The bacterial YcgL domain-containing protein ENK38_02810 posed a mixed chemical problem. Its site combined hydrophobic strand surfaces, charged loops and a proline-rich C-terminal segment, so an antibody Fv had to cover nonpolar side chains while satisfying the polar groups between them.

Target: MHCAIYRCSKRPETYLYVAISDGEADFSRLPEALLASLGRREHVMDLELTPERTLARVERDEVVKALAEQGFFLQMPPPIPEI

Starting Fv: VH: QVHLEESGGGLVKPGGSLRLSCVASGFDFSLFGMSWIRQAPGKGLEWLSYIYGQGTHYSNADSMKGRFTISRDNARSSLYLQVHSLRVEDTAVYYCARAPGAILVENDNGFHWGQGTLVTVSS VL: QSALTQPPSASGTPGQRVTISCSGSSSIDGRNWGHWYQQLPGTAPKLLIYSTNKRPSGVPDRFSGSRSGTSASLAISGLRSEDEADYYCAAGDDSLRQYVFGTGTKVTVL

Predicted starting complex, target first:
């Protein structure tokens, strides 16, 4: 699973993962109301979610499932970040 | 390549204030949460505060209430700790530390500490 | 601020295995549990083990970590003179919404 990851201007500490299709992030499956609520997007990175990949704050399998089912995953800030 | 350089320490009288700074280089500063940790002479490590990469949220040790304020300026790749009402027991080396990024755990081999800045509180 | 309890010291001869315990409460955050830091004399601390048993790149595999309940353990196998240092465990505490360090263990190589 290949995705693009964005910061969101209206939701600090929140990251939007979007499935990449044909080399580009595919926003067609994201609700317009969701996009409006998140504000401007700033690209952070493109990422391949291989089976070996370990994400810092969320489970890889949950992200892959959300990208497959709805085309996006929304990462909320944790209550106690890692140190 | 990852470098954290603390400054702003020194000798200060009880009741005084200092602003500690940490300049970061060698990584994308805004992608990482940051922390201040101190160590009194001959003592253990004491976590003081954490601030998220975008600087909008932070968490403080209860012992720091009202006297210590963490902040960051991502445009200058800088982390700050404002310290008020200093006491002799605040004498310590103050370390700047980079936490793991919000996305990947192992991109840069984990947590990184600066060398620290010494604050001495004495009459 | 609460602290994680560690023995104040541990020792061994070169080549031996040394184990350091770290005891916390049930409020310790599972995601932020079992971190270990090494502090060589006169230096800043360095991450040694994270998330109970994972090693950052560059940390030798003779350092290992484990966890049982609210206790964590660091093991140093094949003890060397350069391992003489202070060792601290660290964790998140959900009930306090804070991070905590252990009391520290001085390892002496005899």

All structures and outcomes were computed, and none was checked by experiment. Binder residues are marked HC (heavy chain) or LC (light chain) and numbered sequentially along each chain; unmarked residues belong to the target.

Initially, CDR-H3 covered Ile5, Tyr15, Met45 and Leu47, CDR-H2 met Glu13, and both chains approached the C-terminal segment. Each design was made from, and compared with, the best so far, termed the baseline.

## Design 1: HC Gly53 and Ala102

With arginine in place of HC Gly53 and serine in place of HC Ala102, predicted affinity fell sharply. The glycine had grazed Glu13, while the alanine had rested against Tyr15 and Arg57 and hydrogen-bonded to Gln75 through its backbone. No reliable complex emerged, so crowding and added polarity remained only possible causes.

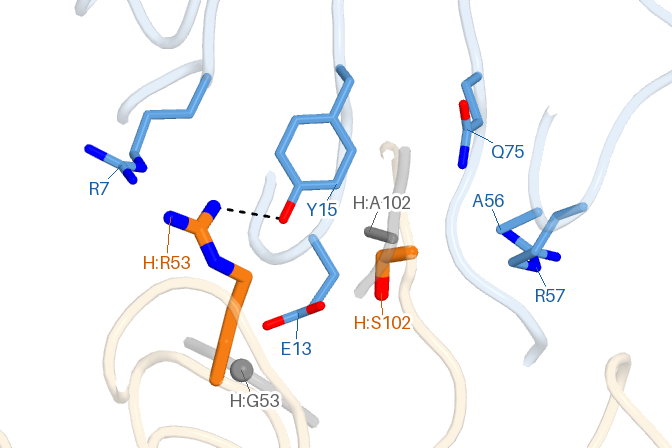
Serine in place of HC Ala102 and arginine in place of HC Gly53 (old side chains gray, new orange), with target Glu13, Tyr15, Arg57 and Gln75 in blue. Dashes in these pictures mark polar contacts in a single prediction; only those that persist from model to model count as bonds in the text.

## Design 2: HC His57

Tyrosine in place of HC His57 raised predicted affinity and was carried forward. Histidine had only brushed Glu13, whereas tyrosine lay against Pro12, Glu13 and Ile80, and neighboring HC Thr56 gained a backbone hydrogen bond to Glu13. The larger ring probably helped seat CDR-H2 on this target loop.

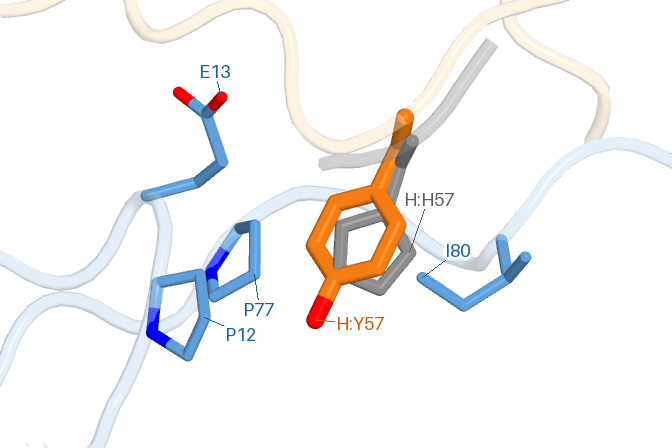
Tyrosine in place of HC His57, with target Pro12, Glu13, Pro77 and Ile80.

## Design 3: HC Phe111 and LC Asp94

Tyrosine in place of HC Phe111 and arginine in place of LC Asp94 produced a large rise in predicted affinity, and both joined the baseline. Neither old residue had a persistent target contact in the preceding baseline; the new tyrosine also had none, and the arginine merely skimmed Pro81. Elsewhere, HC Tyr50 gained contact with Ile80 and Ile83, and HC Tyr52 with Ile80, while HC Tyr57 lost Ile80. The benefit may have come indirectly from this rearrangement, and could not be assigned to either mutation.

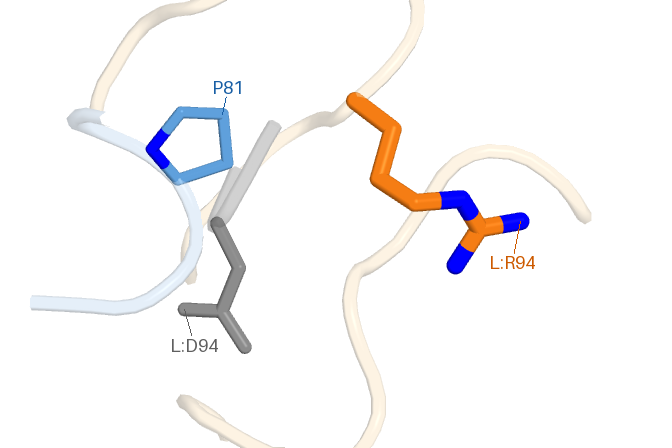
Arginine in place of LC Asp94, with target Pro81 and the old binder overlaid on the new pose.

## Design 4: LC Arg31 and Gly92

Lysine in place of LC Arg31, together with leucine in place of LC Gly92, lowered predicted affinity. Arginine had formed a salt bridge with Glu82, which lysine did not keep despite its equal charge. Leucine reached Ile80, but HC Tyr50 and HC Tyr52 lost that residue. Either loss could have contributed.

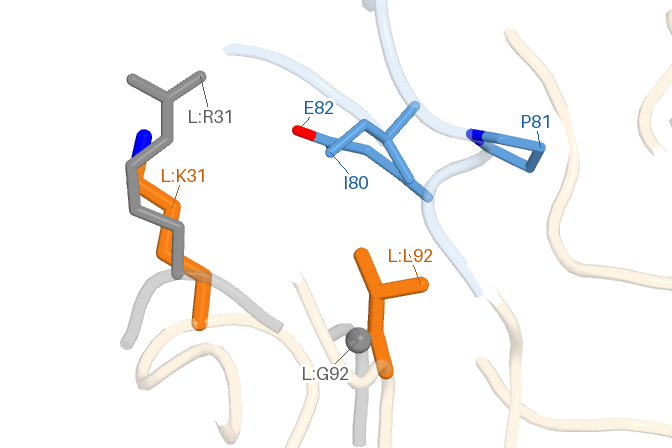
Leucine in place of LC Gly92 and lysine in place of LC Arg31, with target Ile80, Pro81 and Glu82.

## Design 5: HC Ser30 and Asn109

This design carried tyrosine in place of HC Ser30 and isoleucine in place of HC Asn109, and its predicted affinity fell steeply. Tyrosine leaned on Arg7 without the hydrogen bond that serine had made. Asparagine had hydrogen-bonded to the Ala56 backbone, which an isoleucine side chain cannot do. Added nonpolar surface apparently did not compensate for these bonds.

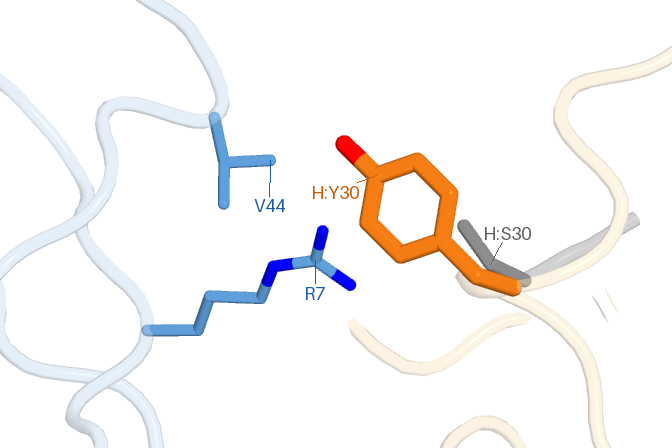
Tyrosine in place of HC Ser30, with target Arg7 and Val44.

## Design 6: HC Asn109 and LC Asp29

Glycine in place of HC Asn109 and asparagine in place of LC Asp29 brought a large fall in predicted affinity. The bond from HC Asn109 to Ala56 was again lost. Neutralizing the aspartate removed a like charge near Glu82, but its contacts with Pro81 and Glu82 disappeared too. Any relief from repulsion seemed to be outweighed.

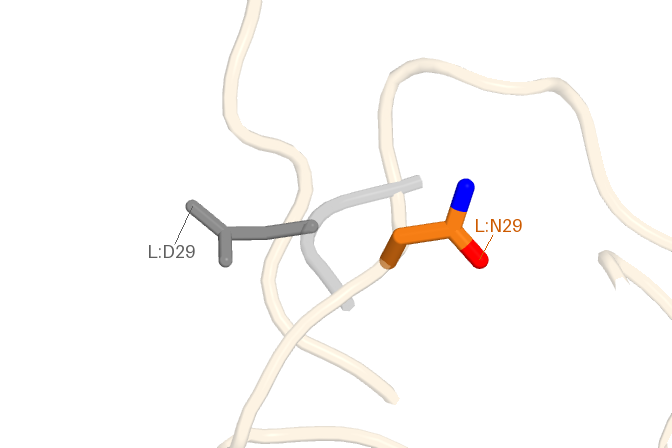
Asparagine in place of LC Asp29, with the old binder overlaid on the new pose and no target residue near enough to draw.

## Design 7: HC Ile103 and LC Gly92

With leucine in place of HC Ile103 and aspartate in place of LC Gly92, predicted affinity fell. Leucine preserved the contacts with Ile5, Tyr15 and Met45 and the backbone bond to Ala56. Aspartate found no lasting partner, and HC Tyr50 lost Ile80 and Ile83. This suggested a disturbance near the target's C terminus, although a cost from leucine was not excluded.

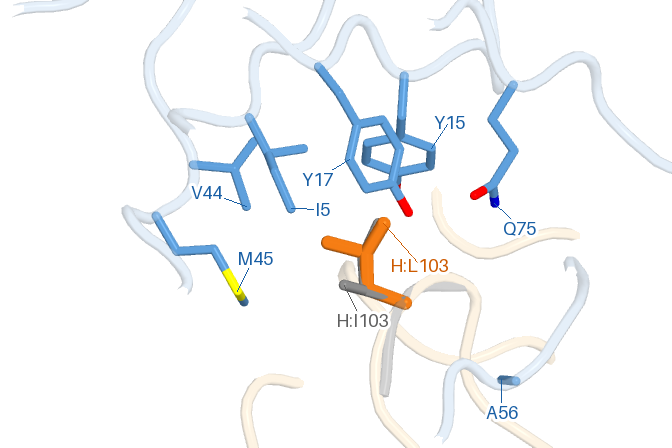
Leucine in place of HC Ile103, with target Ile5, Tyr15, Met45 and Ala56.

## Design 8: LC Gly92

Asparagine in place of LC Gly92, as a lone mutation, lowered predicted affinity. Like glycine, it touched the target only lightly, but HC Tyr50 lost its hydrogen bond to Arg57 and, along with HC Tyr52, its contact with Ile80. Nonpolar, acidic and neutral polar replacements had now all accompanied a fall, suggesting that glycine's small size or backbone freedom mattered.

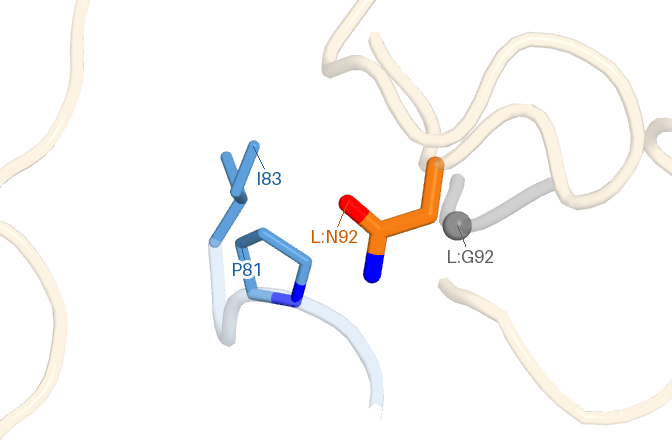
Asparagine in place of LC Gly92, with target Pro81 and Ile83.

## Design 9: HC Gln54 and Ile103

Phenylalanine in place of HC Gln54 and proline in place of HC Ile103 sent predicted affinity far below the baseline. Glutamine had hydrogen-bonded to Glu13, and isoleucine had covered the hydrophobic patch while pairing with the Ala56 backbone. Phenylalanine's nonpolar side chain and proline's missing backbone NH were plausible causes, but the modelled complex was too uncertain to confirm either.

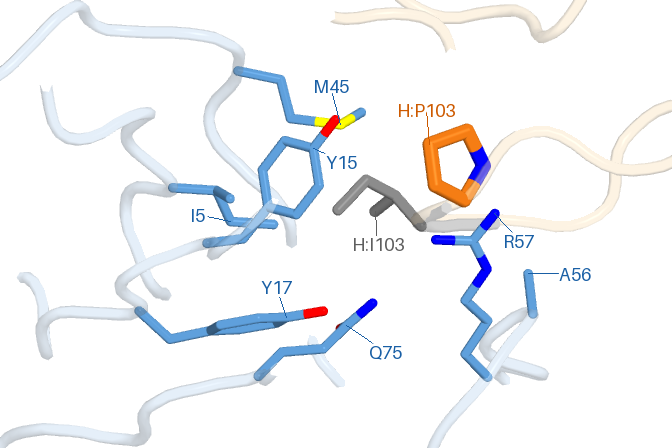
Proline in place of HC Ile103, with target Ile5, Tyr15, Met45 and Ala56.

## Design 10: HC Ala102 and Val105

With proline in place of HC Ala102 and leucine in place of HC Val105, predicted affinity dropped sharply. Local contacts did not explain this: proline retained Tyr15 and Gln75, and leucine retained Thr54 and Ala56. Elsewhere, HC Tyr50 lost Arg57 and Ile80, so a bulkier CDR-H3 may have shifted the overall fit.

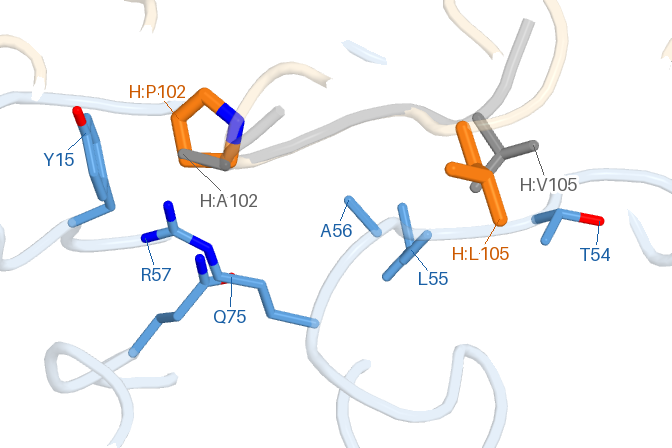
Proline in place of HC Ala102 and leucine in place of HC Val105, with target Tyr15, Thr54, Ala56, Arg57 and Gln75.

## Design 11: HC Ser59

Phenylalanine in place of HC Ser59 left predicted affinity essentially unchanged and was not retained. Both side chains contacted Ile80, so the position appeared to accept a ring without profiting from it.

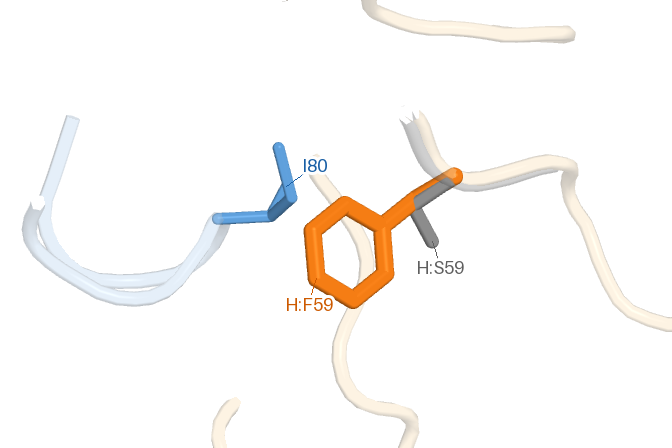
Phenylalanine in place of HC Ser59, with target Ile80.

## Design 12: HC Tyr50

Lysine in place of HC Tyr50 caused a large fall in predicted affinity. Tyrosine had hydrogen-bonded to Arg57 and nestled against Ile80 and Ile83. Lysine instead met Pro81 and formed a salt bridge with Glu82, but brought positive charge close to Arg57. Repulsion and the lost aromatic contacts probably outweighed the new ion pair.

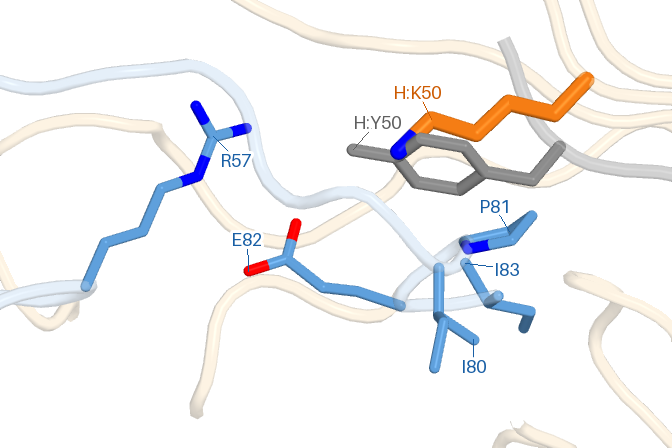
Lysine in place of HC Tyr50, with target Arg57 and Ile80 through Ile83.

## Design 13: LC Asp93

With threonine in place of LC Asp93, predicted affinity fell steeply. Trading a glancing contact with Pro81 for one with Ile80 hardly accounted for this. However, HC Tyr50 lost Arg57, Ile80 and Ile83, suggesting that CDR-L3 influenced how the heavy chain met the target.

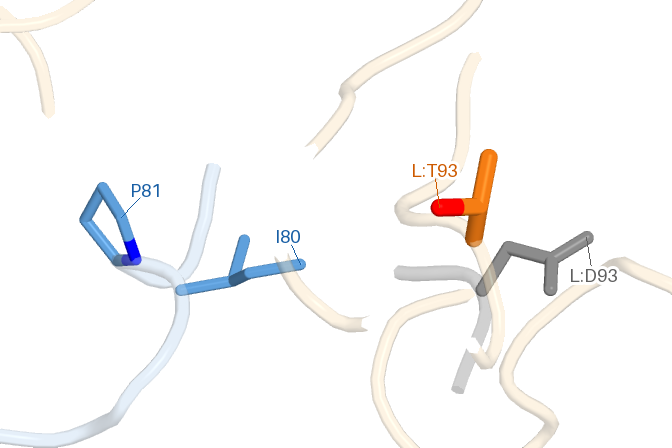
Threonine in place of LC Asp93, with target Ile80 and Pro81.

## Design 14: HC Gly55 and LC Arg97

Lysine in place of HC Gly55 and tryptophan in place of LC Arg97 greatly lowered predicted affinity. The glycine backbone had hydrogen-bonded to Glu13, while the arginine had only brushed Ile80 and Pro81. The variant could not be placed reliably on the target, leaving the cause unresolved.

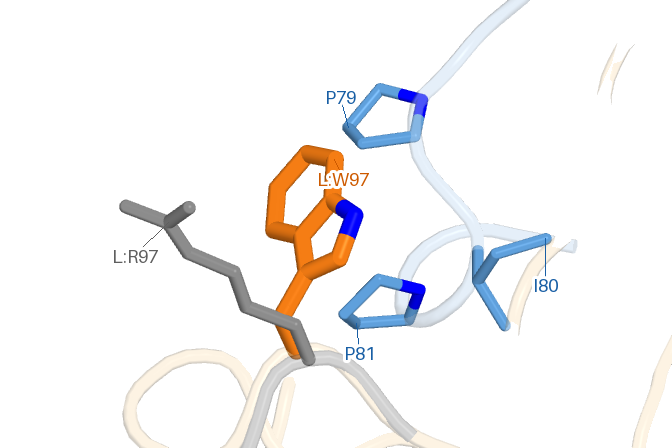
Tryptophan in place of LC Arg97, overlaid on the baseline pose, with target Pro79, Ile80 and Pro81.

## Design 15: HC Gly55 and Thr56

Arginine in place of HC Gly55 was paired with histidine in place of HC Thr56, and predicted affinity fell sharply. Both original residues had hydrogen-bonded to Glu13, and threonine had also contacted Pro12. Neither replacement kept a stable contact. Although arginine could in principle pair with glutamate, Glu13 seemed better served by a compact loop presenting backbone groups and a hydroxyl.

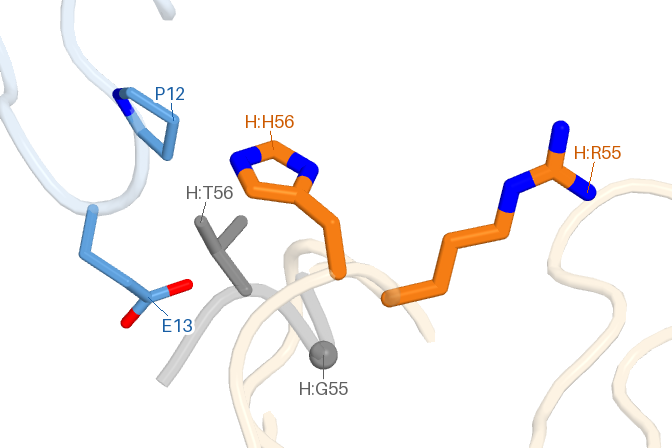
Histidine in place of HC Thr56 and arginine in place of HC Gly55, with target Pro12 and Glu13.

## The resulting Fv and the target's preferences

Design 3 was the best overall, carrying tyrosine in place of HC His57, tyrosine in place of HC Phe111 and arginine in place of LC Asp94. Its interface was modelled with confidence, and its predicted affinity was far above that of the starting Fv.

Final Fv: VH: QVHLEESGGGLVKPGGSLRLSCVASGFDFSLFGMSWIRQAPGKGLEWLSYIYGQGTYYSNADSMKGRFTISRDNARSSLYLQVHSLRVEDTAVYYCARAPGAILVENDNGYHWGQGTLVTVSS VL: QSALTQPPSASGTPGQRVTISCSGSSSIDGRNWGHWYQQLPGTAPKLLIYSTNKRPSGVPDRFSGSRSGTSASLAISGLRSEDEADYYCAAGDRSLRQYVFGTGTKVTVL

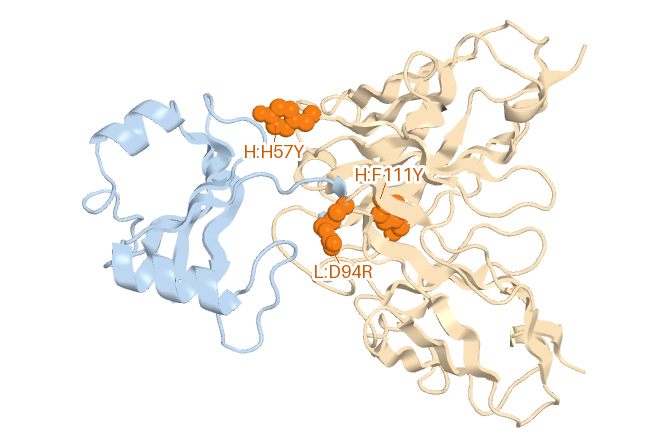
The whole final complex, with the target pale blue, the binder pale orange and side chains that differ from the start as orange spheres.

The predictions favored aromatic residues around a compact, polar CDR-H2 turn. HC Tyr50 and HC Tyr52 covered Ile80 and Ile83, the former also bonding to Arg57, while HC Tyr57 covered Pro12 and HC Gly53 through Thr56 hydrogen-bonded to Glu13. In CDR-H3, they favored modest aliphatic side chains at HC Ala102, Ile103 and Val105, combining nonpolar contact with backbone hydrogen bonds. The preferred polar partners were HC Ser30 for Arg7, HC Asn109 for the Ala56 backbone and LC Arg31 for Glu82. Many of these assignments rested on paired mutations or on contacts alone.

The predictions disfavored lysine at HC position 50, bulk in the CDR-H2 turn, proline at HC positions 102 and 103, and the exchange of hydrogen bonds for nonpolar surface. They also favored keeping LC Gly92 and LC Asp93, which scarcely contacted the target yet appeared to support the fit of HC Tyr50.